# Fitting a nanobody to the strands and loops of AYK18_00025

This site poses a mixed chemical problem: exposed strands place valines among serines, a threonine and lysines, while an adjoining loop carries glutamates. A binder has to cover the nonpolar surface without stranding the polar groups. The target is the UPF0201 protein AYK18_00025 from unclassified Theionarchaea, and the binder is a 122-residue nanobody.

Target sequence: MKVKIKISVVVHHTESKRNIEKALKNLFPSIEFTLSGGYFIGTSTDIHSLDHFKELLKIQRIRDTAHTLLERSLSGNNLVFSLNKQAAFMGKVNFSEECPLGPVTVSIKGEDLNSLISHLSPRTAEQ

Starting nanobody: QVQLVETGGGLVQPGGSLRLSCTASGFTGNTYFEYWVRQAPGKGLEWLSGINLRLGTKSYARSVKGRFTISRDNAKNTLYLQMNSLQPDDTAVYFCVKISVDDDDVNIYHYWGQGTQVTVSS

Predicted structure:
């Protein structure tokens, strides 16, 4: 499946750049992030760059919740969602929009994003 | 071209209220997130409140929850921040920010307004 992935987060000047990069690497360890214009930005065209994110959904037992949220966030060939920056620093996925210093924004484009959503967050009844 | 303009700032006494507006032009309708941030004198940026336009959900920083209310008029493409119970610590330049994504690519654009001054002083 052909996908394009971009991940972006604002870095406040009072925030440690190293800690924000750690937050990103905690969720997406195989993506390289570059600081540009006050934002960390990472790109990928490989669905396997999301493997650790997928594993975290399983470990945290939030796959059904994530599936529903991602389905609601899907628009045609575009999937755009946000992740809590503070939770990411603690190595956790959290879709909460209560994010005091701005969220991690994830943008995914592809032709079969319903299959991607099911791959990332299999419903637990389907096994 | 995308243009964001904040209005509604000004001088207010402690305990007062203001409503900020952010009007956008030139958007194609690909905006996913909208939020307010502020910058107090000599301080960094502080995120205050945001809307996820796809999910319709709203979020607030702990420092403003219960005092500030974010809302939107979709017909006017205008974002609002109702600010109540203002205190001197709320003195800052307030910016609206819109996050848009290309239809044809995954590029994420962060559009910023010019800011509007809010001063809370006796």
């Amino acid at each position: 499946m052909k996908v394009k992935i971009k991940i972006s987060v604002v870095v406040h000047h009072t925030e440690s750049k190293r800690n924000i990069e750690k937050a990103l690497k905690n969720l997406f360890p195989s993506i390289e992030f570059t600081l540009s214009g006050g934002y960390f930005i990472g790109t990928s065209t490989d669905i396997h760059s999301l493997d650790h994110f997928k594993e975290l959904l399983k470990i945290q037992r939030i796959r059904d919740t994530a599936h529903t949220l991602l389905e609601r966030s899907l628009s045609g060939n575009n999937l755009v969602f946000s992740l809590n920056k503070q939770a990411a620093f603690m190595g956790k996925v959290n879709f909460s929009e209560e994010c005091p210093l701005g969220p991690v924004t994830v943008s995914i484009k592809g032709e079969d994003l319903n299959s991607l959503i099911s791959h990332l967050s299999p419903r637990t009844a389907e096994q | 071209q995308v243009q964001l303009v904040e209005t509604g700032g000004g001088l207010v006494q402690p305990g007062g209220s203001l409503r900020l507006s952010c009007t956008a032009s030139g958007f194609t309708g690909n905006t996913y997130f909208e939020y307010w941030v502020r910058q107090a004198p000599g301080k960094g940026l502080e995120w205050l409140s945001g809307i996820n336009l796809r999910l319709g959900t709203k979020s607030y920083a702990r420092s403003v929850k219960g005092r500030f209310t974010i809302s939107r008029d979709n017909a006017k493409n205008t974002l609002y921040l109702q600010m109540n119970s203002l205190q001197p610590d709320d003195t800052a330049v307030y910016f609206c920010v819109k996050i848009s994504v290309d239809d044809d690519d995954v590029n994420i654009y962060h559009y910023w307004g010019q800011g509007t001054q809010v001063t809370v002083s006796s």

Every structure and binding verdict here comes from computation, not measurement. Numbering is sequential along each chain and follows no antibody scheme. Substitutions are always in the binder, and each candidate is compared with the parent, the best design so far.

## CDR1, CDR2 and the surface from target Arg72 to Glu98

The first candidate combines Y32D and R54K. Tyr32 in CDR1 rests on target Val80, while Arg54 in CDR2 hydrogen-bonds to the target backbone at Arg72 and Leu74. The prediction is a large regression from the parent. No reliable pose emerges, so the loss cannot be traced to either substitution.

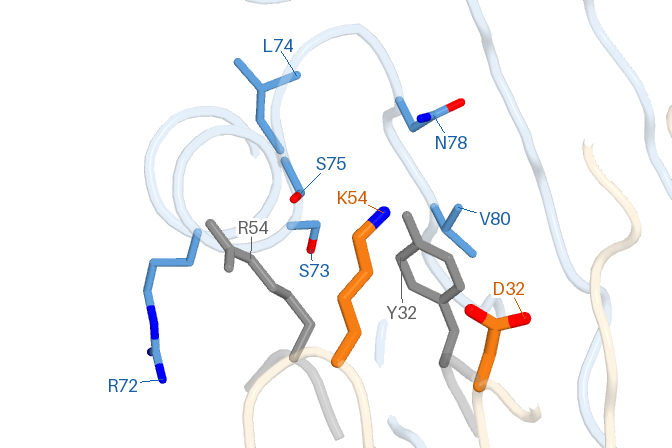
Y32D and R54K near target Arg72, Leu74 and Val80, with old side chains gray, new ones orange and target residues blue. The close-ups each come from a single predicted structure, whose polar contacts are dashed; some don't hold up in repeat predictions, and the text doesn't count them.

N52L replaces a CDR2 amide that hydrogen-bonds to target Glu97. This variant is predicted to associate less readily than the parent. Its placement is uncertain, but a leucine side chain cannot donate a hydrogen bond, which may explain the cost.

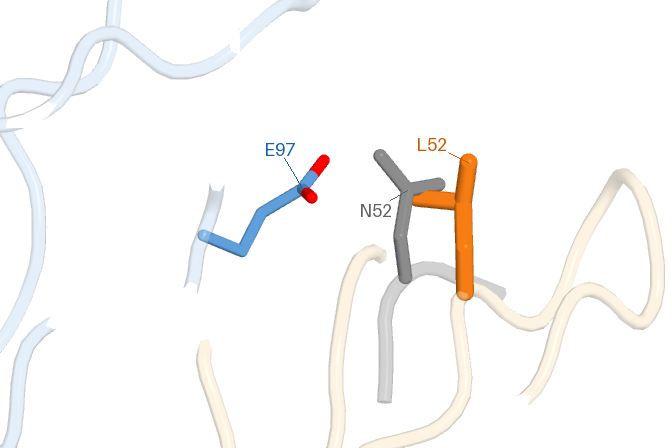
N52L beside target Glu97.

S59T adds a methyl group to a CDR2 serine that bonds to the backbone of target Glu97 and touches Glu98. The modelled grip is about as tight as the parent's. Thr59 keeps no consistent contact, so the serine's bond seems dispensable, or is offset by new contacts such as framework Trp47 against target Glu98.

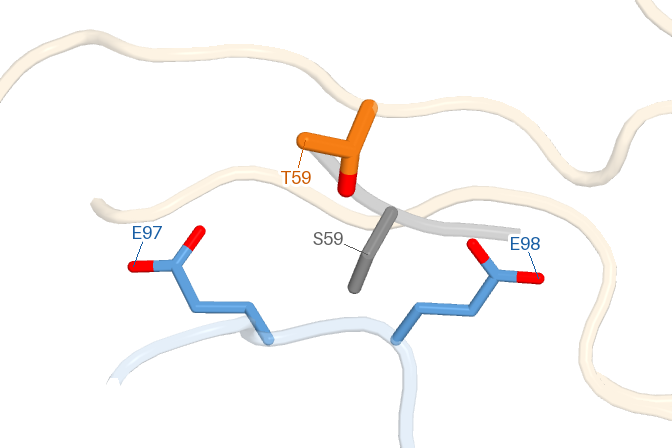
S59T beside target Glu97 and Glu98.

S59A removes that serine's hydroxyl, and D103E lengthens a CDR3 residue whose backbone bonds to target Lys109. Swap in both and predicted binding ends up much like the parent's. Ala59 still touches target Glu98, and Glu103 keeps the backbone bond, suggesting that neither original side chain is essential.

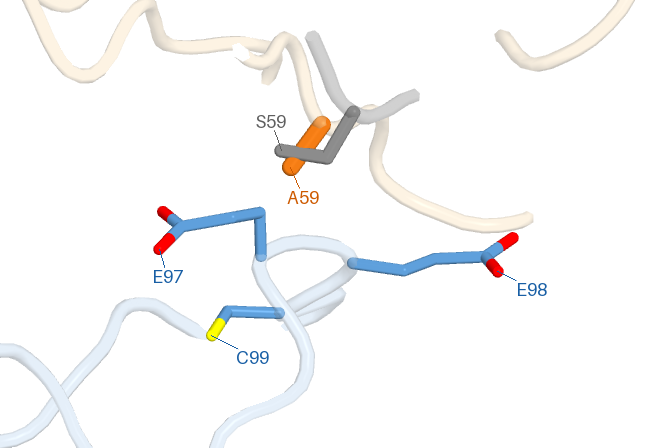
S59A near target Glu97, Glu98 and Cys99.

Y32L exchanges the ring lying on target Val80 for a branched aliphatic group. The computed result is a steep drop from the parent, with no dependable pose. Hydrophobicity alone is apparently not enough here, and the ring's shape or its hydroxyl may matter.

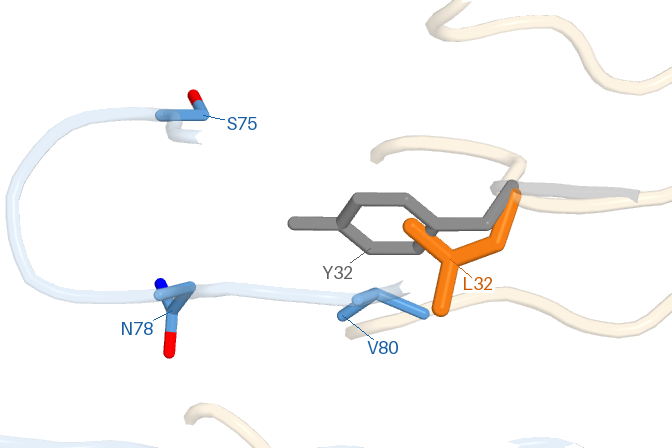
Y32L laid onto the parent's pose, near target Ser75, Asn78 and Val80.

G29L and N30S alter CDR1 residues that have no lasting target contact. The variant is expected to associate more readily and becomes the parent. Neither new residue engages the target, but the pose shifts. Binder Phe33 leaves target Val80, Phe81 and Ser82, while binder Tyr32 gains contact with Phe81 and hydrogen-bonds to Ser82's backbone and side chain. The benefit is probably indirect, through loop shape, and cannot be assigned to either substitution alone.

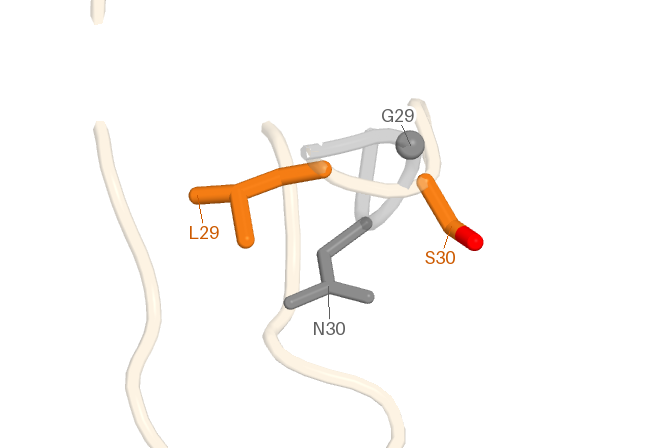
G29L and N30S, with the old binder laid onto the new pose.

## CDR3, the target strands and Glu97

N52R changes the binder's hydrogen-bond donor to target Glu97, and H110M replaces a CDR3 histidine that bonds to target Ser8 and touches Tyr39. Once both are made, the predicted grip is far looser. Arg52 forms a salt bridge with Glu97, and Met110 meets target Val10, Tyr39 and Gly102, but the Ser8 bond is gone. That loss, or the strain of accommodating arginine, may outweigh the new charge pair.

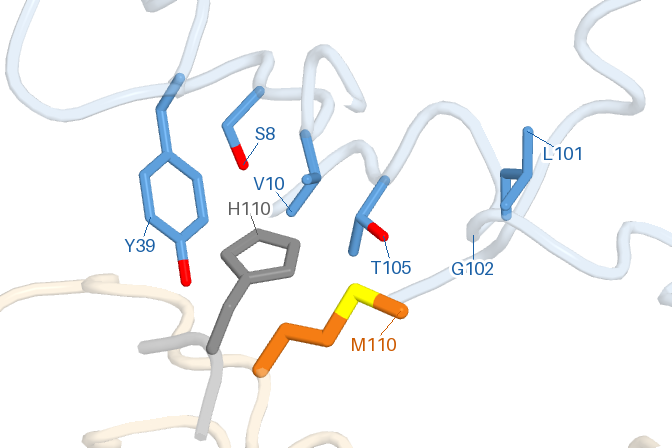
H110M among target Ser8, Val10, Tyr39 and Gly102.

D105Q and I108Q both fall in CDR3, where Asp105 pairs with target Lys4 and Ile108 lies across target Lys6, Ser8, Thr105 and Ser107. The result is a much weaker predicted binder that cannot be placed reliably. Losing the charge or making a packing residue polar could each be responsible.

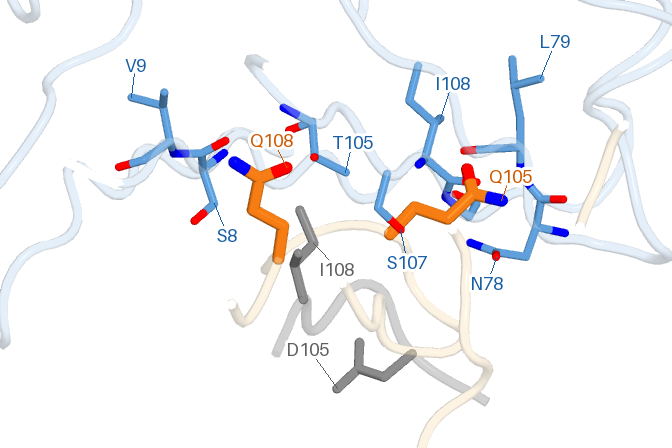
D105Q and I108Q laid onto the parent's pose, near target Ser8, Thr105, Ser107 and Lys109.

## Around target Val80 and the neighbouring helix

F33L trims a CDR1 ring that now leans on target Glu97. It is a predicted improvement on the parent and is carried forward. Leu33 touches the same residue, so the contacts do not explain the gain, though a smaller side chain may suit the shifted pose.

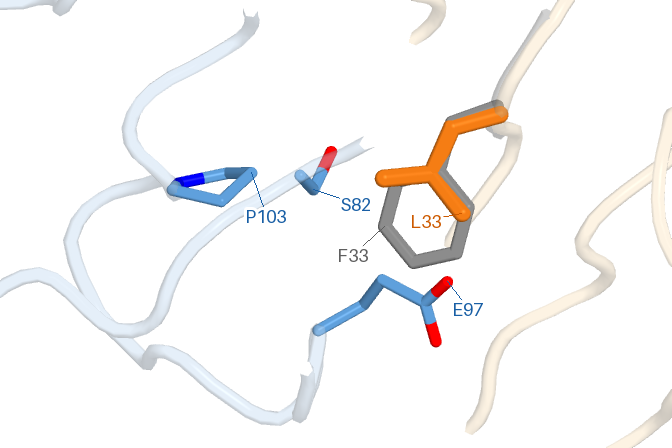
F33L near target Ser82, Glu97 and Pro103.

L33G removes that side chain from beside target Glu97, while L55I moves the branch point of a CDR2 leucine touching target Arg72. The pair is computed to associate far less readily, and its pose is unresolved. Glycine may loosen CDR1, or isoleucine may fit the helix poorly.

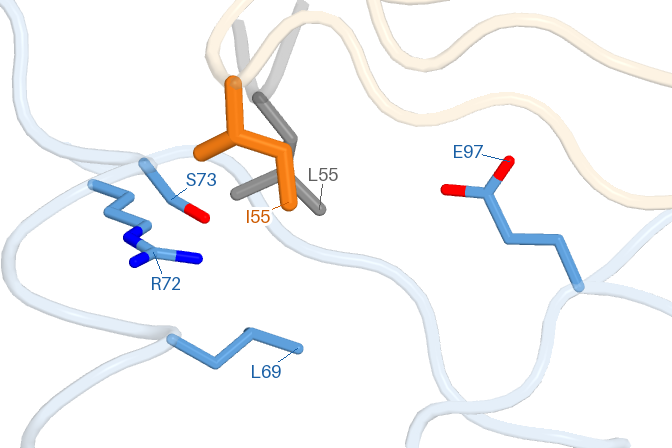
L55I near target Leu69, Arg72 and Ser73.

R54K comes next with L55F. In the parent, Arg54 bonds to the backbone of target Ser73 and to both backbone and side chain of Asn78, while Leu55 touches target Arg72. The modelled grip becomes far looser. Phe55 reaches target Arg72 and Ser73, but Lys54 only grazes the surface. Positive charge probably cannot stand in for arginine's spread of donors, although the phenylalanine may contribute.

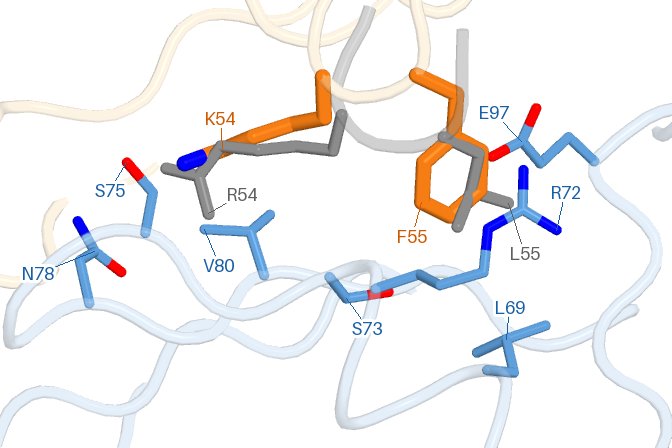
R54K and L55F near target Arg72, Ser73, Ser75 and Asn78.

Y32I replaces the tyrosine that now covers target Val80, Phe81 and Thr105 and bonds to Ser82. Swap it in and predicted binding ends up much weaker. Ile32 retains only Val80, so, as with leucine, an aliphatic group seems to lack the necessary reach and polar tip.

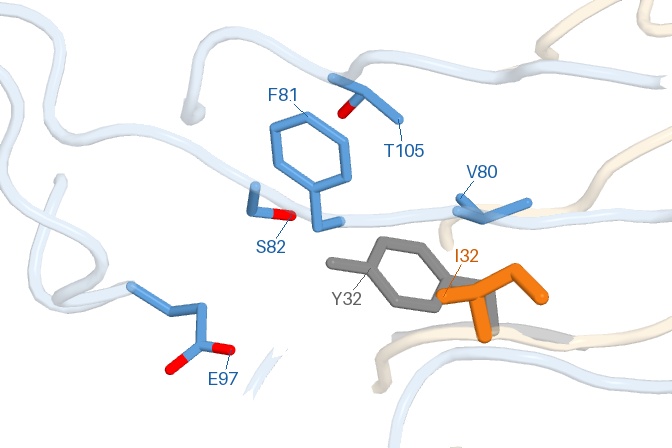
Y32I near target Val80, Phe81, Ser82 and Thr105.

Y32F removes the hydroxyl that bonds to target Ser82, and R54Y replaces the arginine that bonds to target Ser73 and Asn78. The prediction is a regression from the parent. Both rings lie against much the same surfaces as before, but those hydrogen bonds vanish. Packing alone appears insufficient, though the cost cannot be divided between the positions.

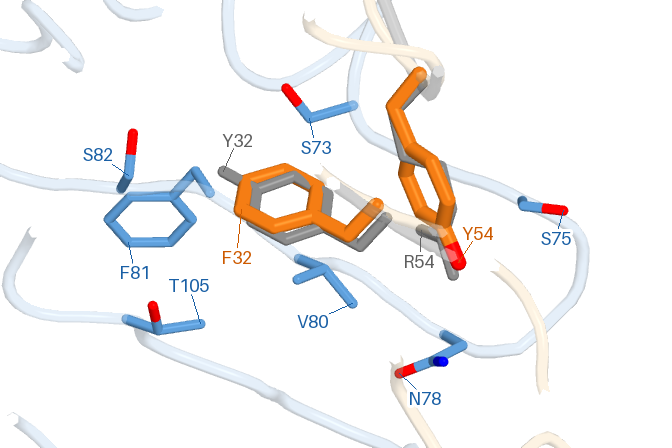
Y32F and R54Y near target Ser73, Asn78, Val80 and Ser82.

## The strand carrying target Lys6 and Ser8

I108P puts proline in place of the isoleucine spanning target Lys6, Ser8, Thr105 and Ser107. The variant is predicted to associate less readily. Pro108 keeps the Thr105 and Ser107 contacts and gains a backbone bond to Ser8, but both it and binder Val106 lose target Lys6. Proline's constrained backbone may distort this stretch of CDR3.

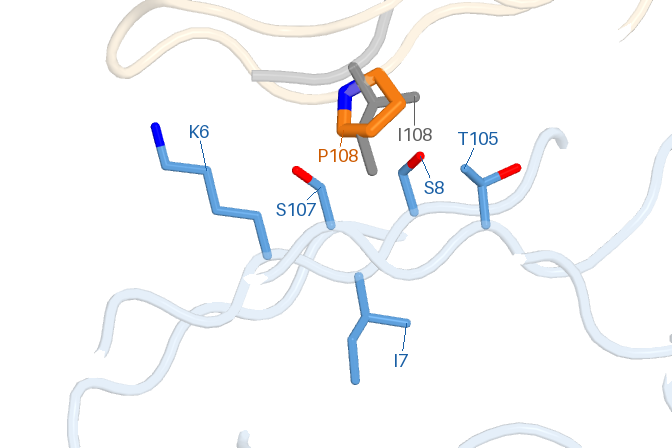
I108P near target Lys6, Ser8, Thr105 and Ser107.

K58I changes a CDR2 residue with no persistent contact, and N107E changes a CDR3 asparagine that hydrogen-bonds to target Lys6. With both made, the binder is expected to grip more tightly, and it becomes the parent. Ile58 stays uninvolved, while Glu107 lies against Lys6 and forms a salt bridge. That pairing is a plausible cause, but an indirect effect of K58I remains possible.

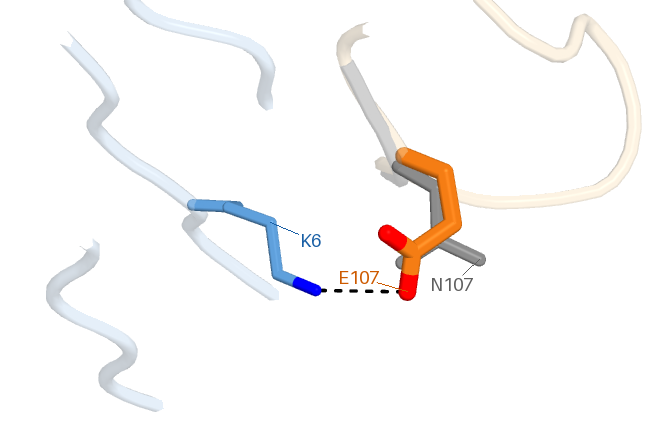
N107E beside target Lys6.

L55T shortens the leucine lying against target Leu69, Arg72 and Ser73, while H110Y enlarges the histidine that bonds to target Ser8 and touches Val10. The outcome is a weaker predicted binder. Tyr110 finds new hydrogen bonds, including one to target Thr105, but Thr55 retains only Arg72. Lost helix coverage may outweigh those bonds, or the larger ring may carry its own cost.

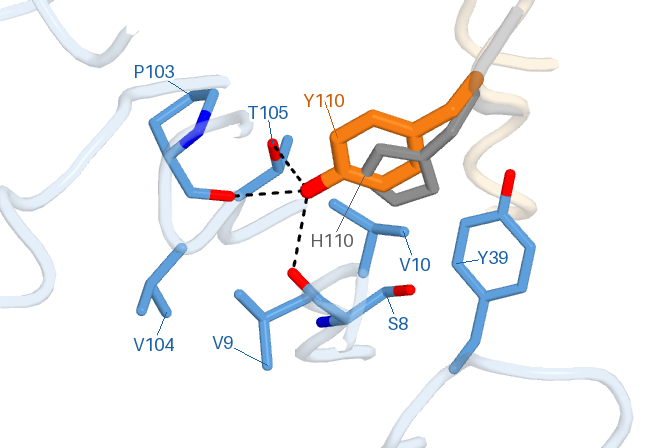
H110Y near target Ser8, Tyr39, Pro103 and Thr105.

D103L replaces an aspartate that just brushes target Asn78, and E107D shortens the partner of target Lys6. The computation shows essentially no change, and the parent stays. Leu103 settles against Asn78 and Asp107 keeps the salt bridge, suggesting that charge matters more than length at binder position 107.

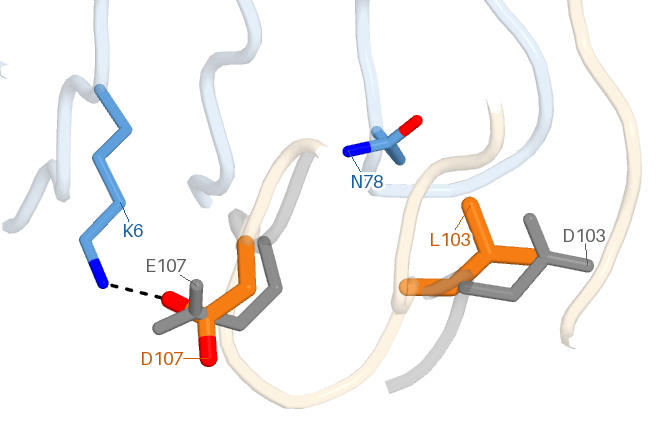
D103L and E107D with target Asn78 and Lys6.

E107R reverses the charge paired with target Lys6. This variant is modelled to associate less readily than the parent. Arg107 sits close to the lysine, and binder Val106 loses its backbone bond to target Ser107. Repulsion is the likely reason, consistent with both acids being accepted here.

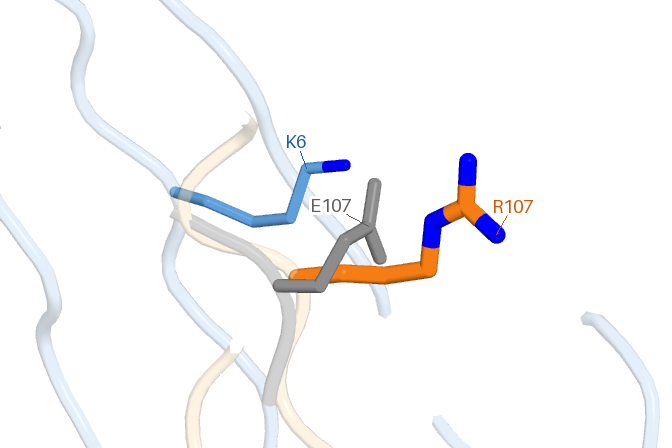
E107R beside target Lys6.

## What this target wants from a binder

The best design carries G29L, N30S, F33L, K58I and N107E. It is predicted to bind far better than the start, with a confidently modelled interface.

Final nanobody: QVQLVETGGGLVQPGGSLRLSCTASGFTLSTYLEYWVRQAPGKGLEWLSGINLRLGTISYARSVKGRFTISRDNAKNTLYLQMNSLQPDDTAVYFCVKISVDDDDVEIYHYWGQGTQVTVSS

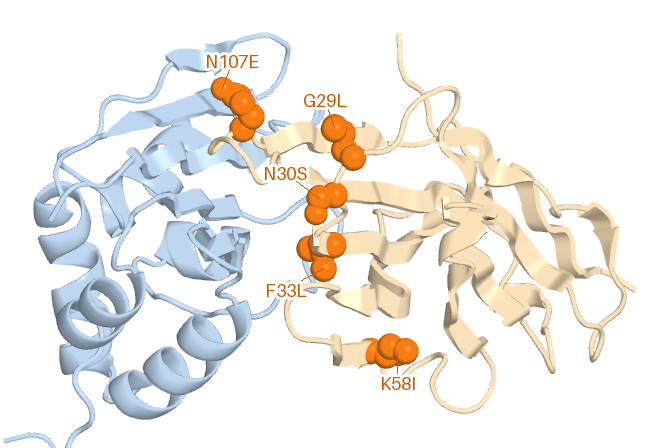
The final complex, with the target pale blue, the binder pale orange and side chains that differ from the start as orange spheres.

In CDR1, the predictions favor tyrosine at position 32, its ring covering target Val80, Phe81 and Thr105 and its hydroxyl reaching Ser82. They also favor Leu33 and the Leu29 and Ser30 pair, which seems to act through the pose. In CDR2, they favor Asn52 as a donor to target Glu97. Arg54 bonding to target Ser73 and Asn78, and Leu55 against the helix, also look worth keeping, though that evidence comes from paired substitutions.

In CDR3, the favored arrangement sets acids at binder positions 105 and 107 opposite target Lys4 and Lys6, lays nonpolar Val106 and Ile108 across the strands, and bonds His110 to target Ser8. Binder positions 59 and 103 tolerate the alternatives tried.

The predictions argue against aliphatic residues at binder position 32, leucine at 52, arginine at 107 and proline at 108. They also caution against trading established hydrogen bonds or packing for new contacts, since a candidate can gain a salt bridge and still fall well behind.